# Fitting a minibinder to a mixed polar and nonpolar surface

A site that sets exposed leucine and tryptophan beside glutamate and backbone polar groups poses a double problem: a binder has to cover the nonpolar surface while leaving the polar groups with water or a suitable partner. The target here was such a site on 2-amino-4-hydroxy-6-hydroxymethyldihydropteridine diphosphokinase, a folate biosynthesis enzyme, from Sulfobacillus.

Target sequence: MPKVYIGFGGNLGNPLGCFALGLEWLQGAGRVTGCSGIYRTAPQGGPSQPDYLNAVLCLDTLWDWQRLLGQMQAAEAACGRERGERFGPRTLDLDILLWGEERIDEPQLQVPHPRLAQRRFVLEPLAEIDPQLTIPGVGHIQGLLAAVANQPVTRLMNWICGGSIR

Starting minibinder, 77 residues: QDKQSKFIYYFAQAEYLLDRLERMAKKDPGIRPDVKELQKMKKRGEEEPYAPGAEIRAKEFYLLARSVFRRVLRKIR

The two are predicted to dock like this:
């Protein structure tokens, strides 16, 4: 059963609420085996509130990636649509970052995520879940983190992403 | 992680879920009592965000909102 890492992101409205909705929409997709804290990415000097929130969860799933991606897209749509917001920039971004040891290169999905190695706000939460992670075709996570150490990111709080996903 | 951070964490999520449930209650009378209870919990949290136990009450607010939300989702899935 592959370990699937899913990135959560949001920068508009209530990102914590959108994360909660995203978790509820993924009910039944599998078993959560790890979750990071919630990180804020801020411009230099960082504002007192986060501009963009990011977190990662690790999921054991029996679903194929097409089914999981479809459910993730439904969660993103539900988050934007329900507030009278039109689909434009998303209030909830969900990305499949990794799918076990697989490399997926399809029009709708590229795994490992193509920009993962350049984004500290992805690498920090990933390393929190698995500090010894080796990303297929990219490298060992600690070396990747060293290469982006100059990017500002702040861990704000714990994220309780576990519980019953049935 | 301090009590204020826990309050913000739970309260923000619960507020969002409650906003969604309020719209759903128009078509689902069975959840209207739960929505009224959640609205009461929201009001208390807004009035006393720094009182002793506020983070615990915010967690209770979130857990009830999540429970009701899951019940509604099972109906429409």
């Amino acid at each position: 059963m592959p370990k699937v890492y899913i990135g959560f992101g949001g920068n508009l409205g209530n990102p914590l609420g959108c994360f909660a909705l995203g978790l509820e929409w993924l009910q039944g997709a599998g078993r959560v085996t790890g979750c990071s804290g919630i990180y804020r990415t801020a411009p230099q000097g960082g504002p007192s509130q986060p501009d963009y929130l990011n977190a990662v969860l690790c999921l054991d799933t029996l679903w194929d990636w097409q089914r999981l991606l479809g459910q993730m897209q439904a969660a993103e749509a539900a988050c934007g649509r329900e507030r009278g917001e039109r689909f434009g920039p998303r209030t909830l971004d969900l990305d499949i970052l990794l799918w076990g040891e697989e490399r997926i290169d399809e029009p709708q999905l590229q795994v490992p995520h193509p920009r993962l190695a350049q984004r500290r706000f992805v690498l920090e939460p990933l390393a929190e879940i698995d500090p010894q992670l080796t990303i297929p075709g990219v490298g060992h996570i600690q070396g990747l983190l060293a290469a982006v150490a100059n990017q500002p990111v702040t861990r704000l709080m714990n994220w309780i992403c576990g519980g019953s996903i049935r | 992680q301090d009590k204020q951070s826990k309050f913000i964490y739970y309260f923000a999520q619960a507020e969002y879920l409650l906003d969604r449930l309020e719209r759903m209650a128009k078509k689902d009378p069975g959840i209207r009592p739960d929505v009224k209870e959640l609205q009461k919990m929201k009001k208390r949290g807004e009035e006393e965000p720094y009182a002793p136990g506020a983070e615990i009450r915010a967690k209770e607010f979130y857990l009830l909102a999540r429970s009701v939300f899951r019940r509604v989702l099972r109906k429409i899935r």

The structures and the effects on binding were computed, so they are plausible guesses rather than measurements. Each candidate was made from the current lead, initially the starting design, and compared with it.

## 1. S to E at position 67

Changing S to E at position 67 was predicted to be neutral. Neither residue at this spot on the binder's third helix kept a contact with the target, so the new carboxylate apparently had nothing there to attract or repel.

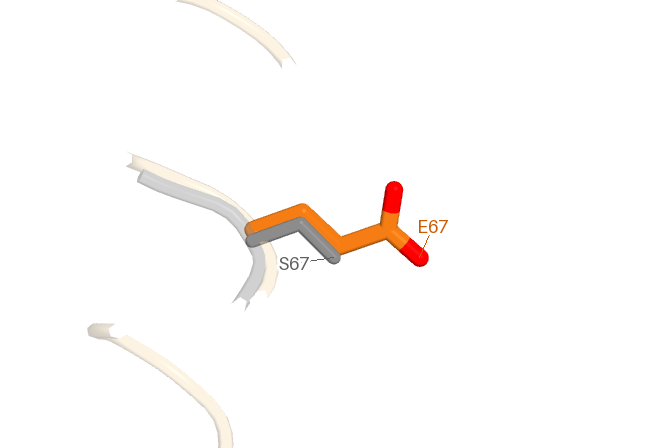
S to E at position 67, with the old side chain gray and the new one orange; target residues, blue in other close-ups, are too distant to appear. Dashes in these pictures mark polar contacts in a single prediction; only those that persist from model to model count as bonds in the text.

## 2. L to F at position 73

The mutation of L to F at position 73 was expected to reduce affinity. The leucine, on helix 3, had rested against target E24 and W25, whereas the candidate could not be placed reliably. Phenylalanine is also nonpolar, so its larger, rigid shape was the likelier problem.

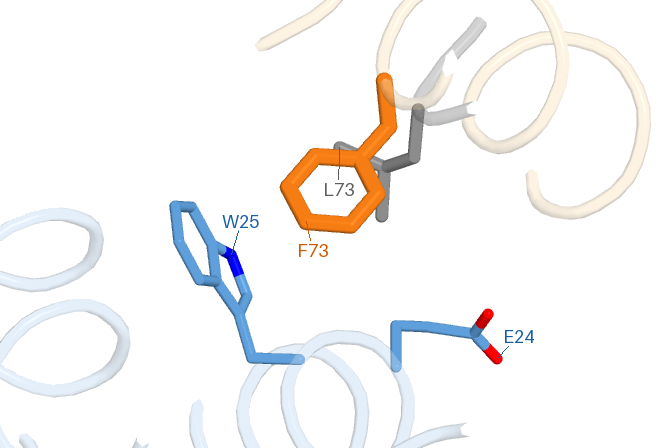
L to F at position 73, beside target E24 and W25.

## 3. R to H at position 77

With R to H at position 77, the candidate ranked about level with the current lead and was not kept. The C-terminal arginine had lain against target W25 and hydrogen-bonded to the target backbone at E24, W25 and Q27. Histidine only grazed that tryptophan. Hydrogen bonds from a mobile chain end may be worth little because water readily replaces them.

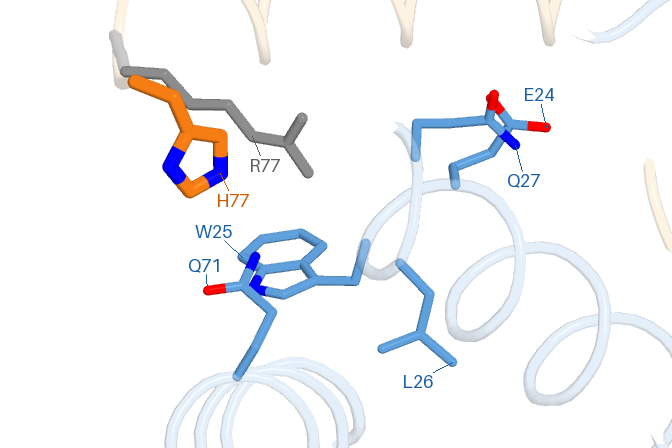
R to H at position 77, with target residues including E24, W25 and Q27.

## 4. A to F at position 12

A to F at position 12 brought a predicted loss. This helix 1 alanine had touched target L16 while its backbone hydrogen-bonded to target N14. With phenylalanine, the binding arrangement became uncertain. Such a close backbone approach probably left too little room for a ring.

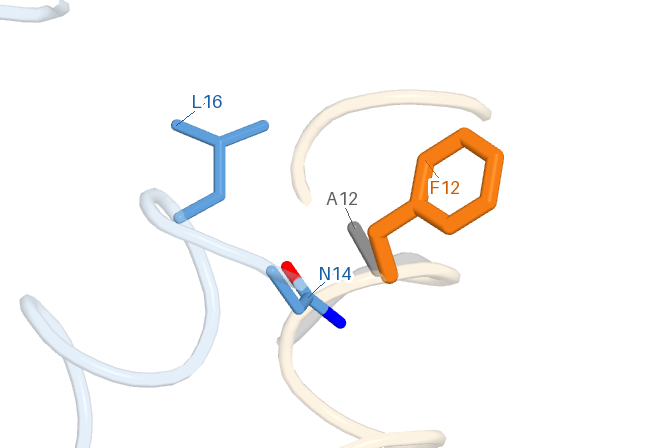
A to F at position 12, next to target N14 and L16.

## 5. K to L at position 6

Mutating K to L at position 6 was predicted to be beneficial, and this candidate became the current lead. Neither side chain at this helix 1 position held a target contact, and binder R77 lost its hydrogen bond to the backbone of target Q27. The contacts did not explain the gain.

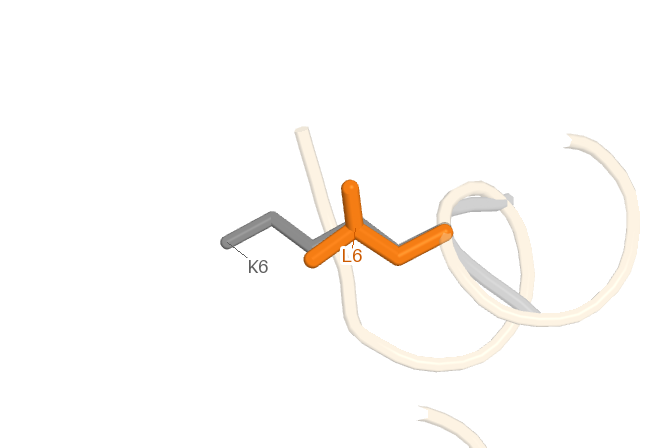
K to L at position 6, with no target residue near enough to draw.

## 6. Q to W at position 13 and R to I at position 20

Together, Q to W at position 13 and R to I at position 20 were predicted to be strongly deleterious. On helix 1, binder Q13 had met target L16 and A20, and binder R20 had hydrogen-bonded to the backbone of target A78. The candidate gave no dependable complex, and this comparison alone could not divide the blame.

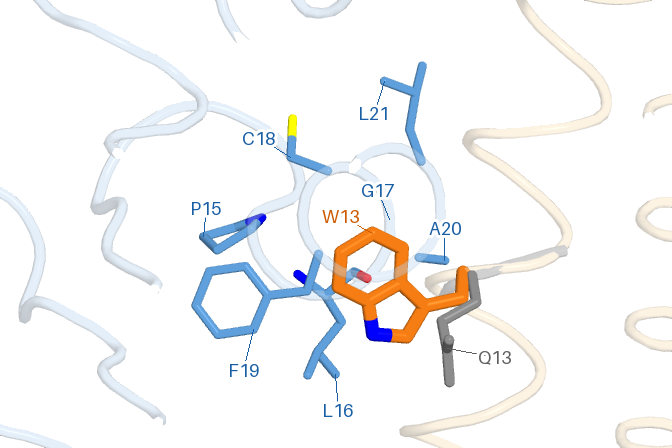
Q to W at position 13, laid onto the earlier design's pose near target L16, G17 and A20.

## 7. R to K at position 70 and R to E at position 77

The candidate carrying R to K at position 70 and R to E at position 77 ranked far lower. Binder R70, on helix 3, had formed a salt bridge with target E24, while binder R77 by then only brushed target E24, W25 and Q71. The new contacts could not be trusted. Lysine lacks arginine's reach and broad charged group, and the added glutamate might have repelled target E24, but neither effect was isolated.

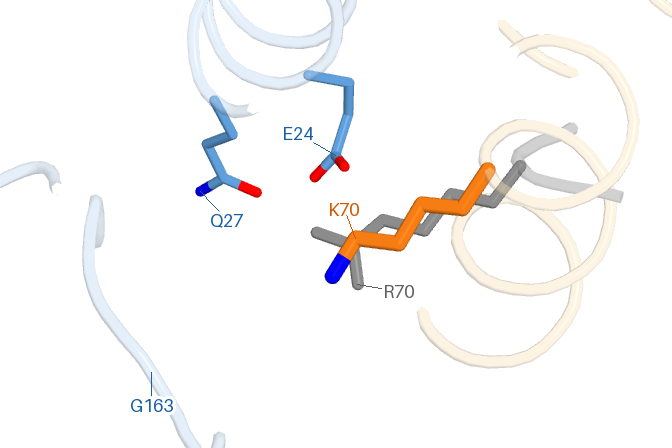
R to K at position 70, with target E24, Q27 and G163.

## 8. R to T at position 70

On its own, R to T at position 70 was predicted to diminish binding sharply. Arginine had both lain along target E24 and paired with its charge; with threonine, the binder found no clear placement. Short, neutral threonine cannot form that salt bridge, and it also suits helices less well. The result pointed to binder R70 as an anchor.

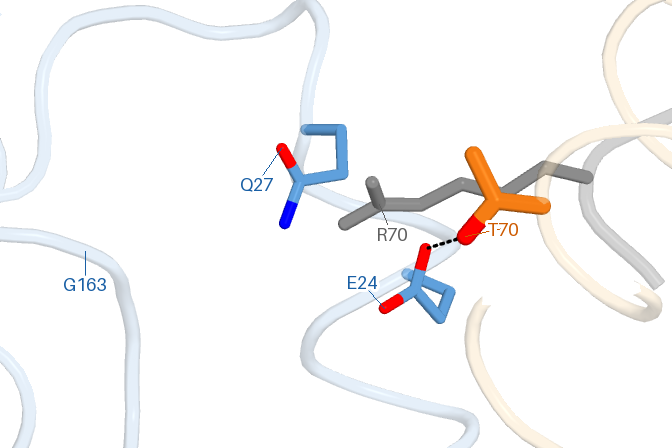
R to T at position 70, near target E24, Q27 and G163.

## 9. Y to E at position 16

Y to E at position 16 led to a large predicted loss. The helix 1 tyrosine had covered target N14, G17, C18, L21 and C79, and its replacement left the complex poorly defined. Burying a carboxylate against this uncharged patch would probably cost hydration without offering a countercharge.

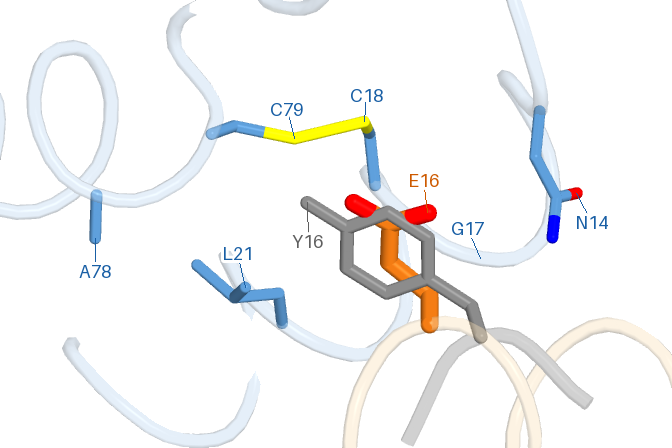
Y to E at position 16, among target residues including N14, G17, C18, L21 and C79.

## 10. Q to R at position 13

Q to R at position 13 was expected to reduce affinity greatly. Glutamine had fitted against target L16 and A20, but no convincing arrangement emerged for arginine. A longer, charged side chain was presumably hard to accommodate on that nonpolar surface.

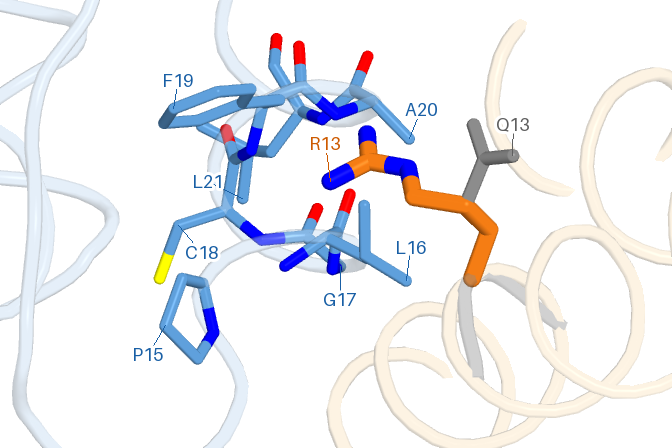
Q to R at position 13, superimposed on the earlier design's pose beside target L16, G17 and A20.

## 11. Q to W at position 13

Taken alone, Q to W at position 13 ranked far lower. Glutamine's fit against target L16 and A20 again gave way to an uncertain complex. Since both charged arginine and aromatic tryptophan fared badly, limited space seemed the common cause. This mutation was enough to account for the outcome of candidate 6, leaving the effect of its isoleucine unknown.

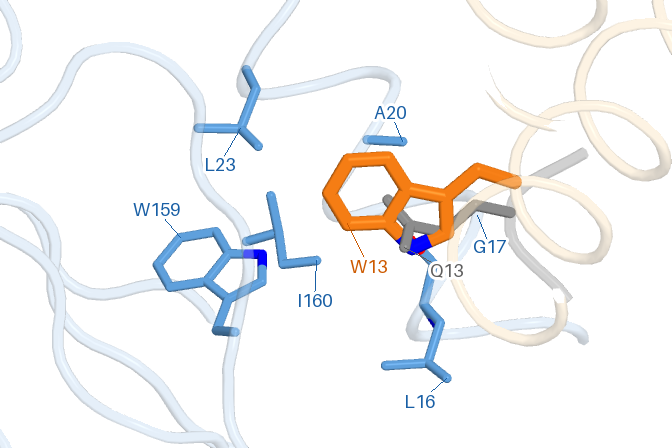
Q to W at position 13, with target residues including L16, A20, W159 and I160.

## 12. R to W at position 20

Changing R to W at position 20 was predicted to boost binding greatly, and it joined L6 in the current lead. Arginine's hydrogen bond to the backbone of target A78 was exchanged for an indole ring lying against target L21 and W25. Binder L17 also came to rest on target L21. Covering this nonpolar patch probably repaid far more than the lost hydrogen bond.

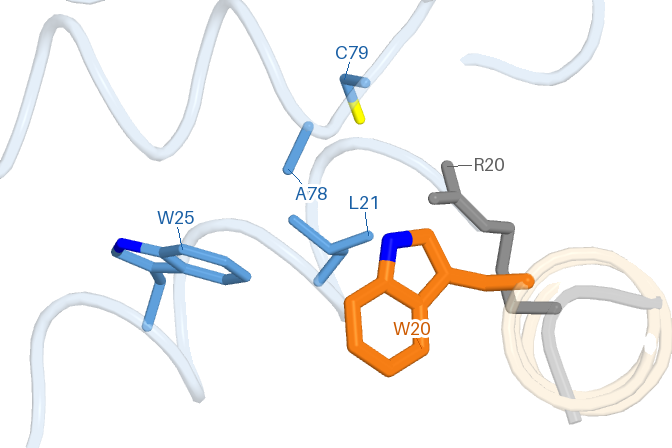
R to W at position 20, beside target L21, W25, A78 and C79.

## 13. Y to G at position 16

Y to G at position 16 gave a large predicted gain and was carried forward. Tyrosine had spread across target N14, G17, C18, L21 and C79, whereas glycine only skimmed target N14, G17 and L21. Contacts grew elsewhere along helix 1, however. Binder L17 reached target A20, binder W20 reached target A78, and binder R23 hydrogen-bonded to the backbone of that same A78.

Removing the ring may have let the helix settle closer, outweighing glycine's usual cost to helix stability. Glutamate had also removed the ring, in an earlier design, but had left bulk and charge in its place.

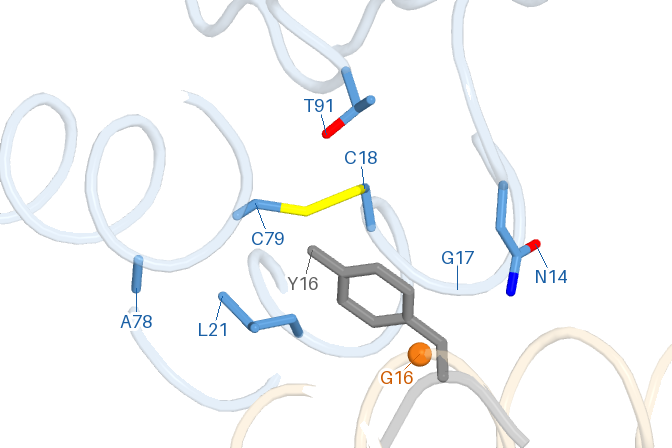
Y to G at position 16, facing target residues including N14, G17, L21 and A78.

## 14. L to Y at position 73

The mutation of L to Y at position 73 was predicted to be deleterious. Tyrosine kept leucine's contact with target W25 and added a hydrogen bond to target Q71, while binder Q1 gained contact with target M157. Binder R77, though, lost both its packing and its backbone hydrogen bond at target W25. As with phenylalanine, the ring may have been too bulky for this spot.

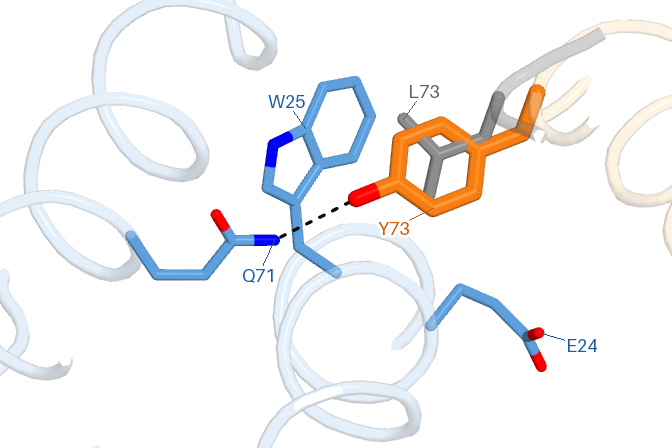
L to Y at position 73, with target E24, W25 and Q71.

## 15. Y to F at position 10

Y to F at position 10 was expected to leave affinity about unchanged, and the current lead kept tyrosine. On helix 1, a faint contact with target I160 was traded for packing against target I165. The hydroxyl group seemed to matter little.

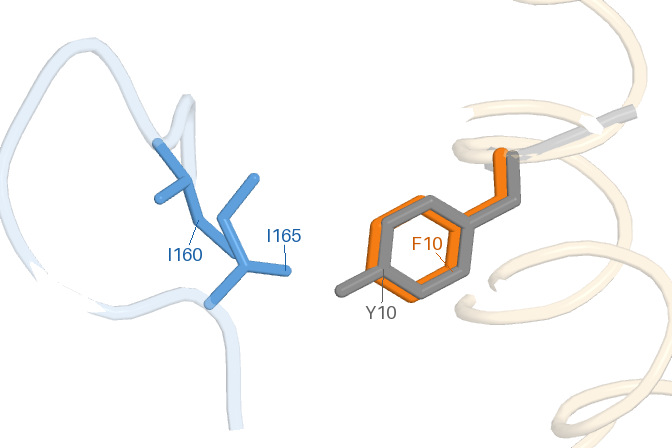
Y to F at position 10, near target I160 and I165.

## 16. F to Y at position 69

With F to Y at position 69, the candidate ranked far lower. The helix 3 phenylalanine had nestled against target L21, E24 and W25. Tyrosine kept the first two and hydrogen-bonded to the backbone of target L21, but lost target W25. Binder R77 also lost contacts with target W25 and Q71, although binder Q1 gained some with target N158. Accommodating the hydroxyl may have pulled the ring off its nonpolar seat.

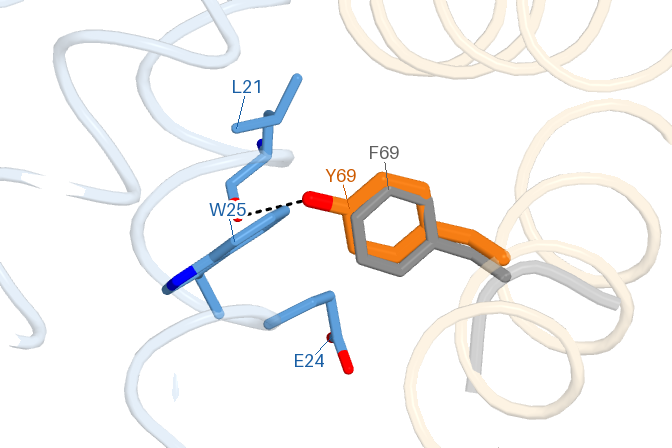
F to Y at position 69, against target L21, E24 and W25.

## 17. G to T at position 16 and R to M at position 23

Combining G to T at position 16 with R to M at position 23 was predicted to diminish binding severely. Threonine hydrogen-bonded to target N14 and touched target G17, C18 and L21, yet binder L17 came away from target A20. Methionine lost arginine's hydrogen bond to the backbone of target A78 and found no lasting replacement. Renewed bulk at position 16, the missing hydrogen bond, or both could have been responsible.

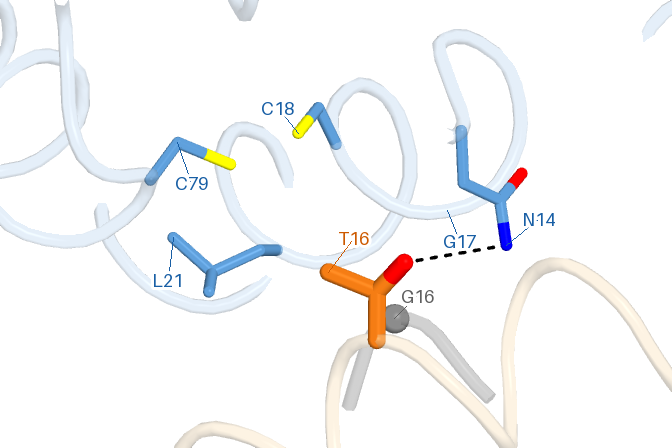
G to T at position 16, with target N14, G17, C18, L21 and C79.

## 18. Y to L at position 9 and R to Q at position 77

Y to L at position 9, paired with R to Q at position 77, was expected to enhance affinity, and both mutations were kept. On helix 1, leucine retained tyrosine's contacts with target M157 and I160 without the hydrogen bond to the latter's backbone. Glutamine only brushed target W25 and Q71, where arginine had made hydrogen bonds. Meanwhile binder Q1 settled against target M157 and N158, hydrogen-bonding to the N158 backbone. A better-seated N-terminus might explain the gain, but neither mutation could be credited alone.

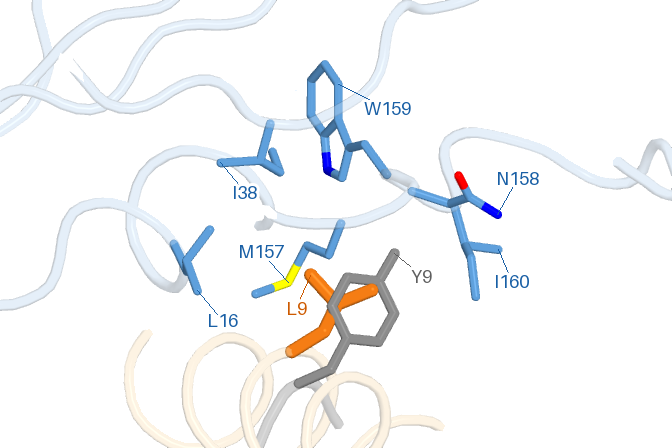
Y to L at position 9, with target residues including M157, N158, W159 and I160.

## The resulting design

Candidate 18 was the best overall and ranked far higher than the start. It carried K to L at position 6, Y to L at position 9, Y to G at position 16, R to W at position 20 and R to Q at position 77.

Final sequence: QDKQSLFILYFAQAEGLLDWLERMAKKDPGIRPDVKELQKMKKRGEEEPYAPGAEIRAKEFYLLARSVFRRVLRKIQ

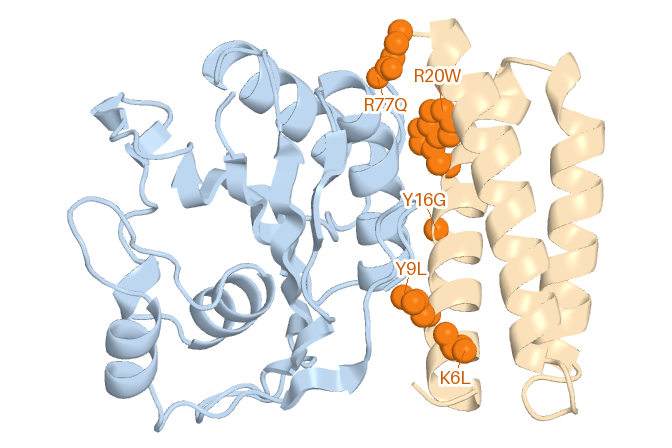
The whole final complex, with the target pale blue, the binder pale orange and the side chains that differ from the start as orange spheres.

## What this target wants from a binder

The predictions favored nonpolar cover for target L21 and W25, supplied by binder L17, W20, F69 and L73, next to a salt bridge from binder R70 to target E24. Along helix 1 they favored a close fit, with alanine at position 12, glycine at 16, and glutamine over larger residues at 13. In the final model that glutamine also hydrogen-bonded to target W159. At the edges, binder Q1 and L9 met the target stretch from M157 to I160, and binder R23 reached the backbone of target A78, though their separate contributions were not established.

The predictions disfavored bulk at binder positions 12 and 13, a ring or negative charge at 16, a hydroxyl on the ring at 69, aromatic residues at 73, and loss of arginine at 70. Positions 10, 67 and 77 tolerated the single mutations tried. Overall, shape and nonpolar coverage appeared to count for more than additional hydrogen bonds.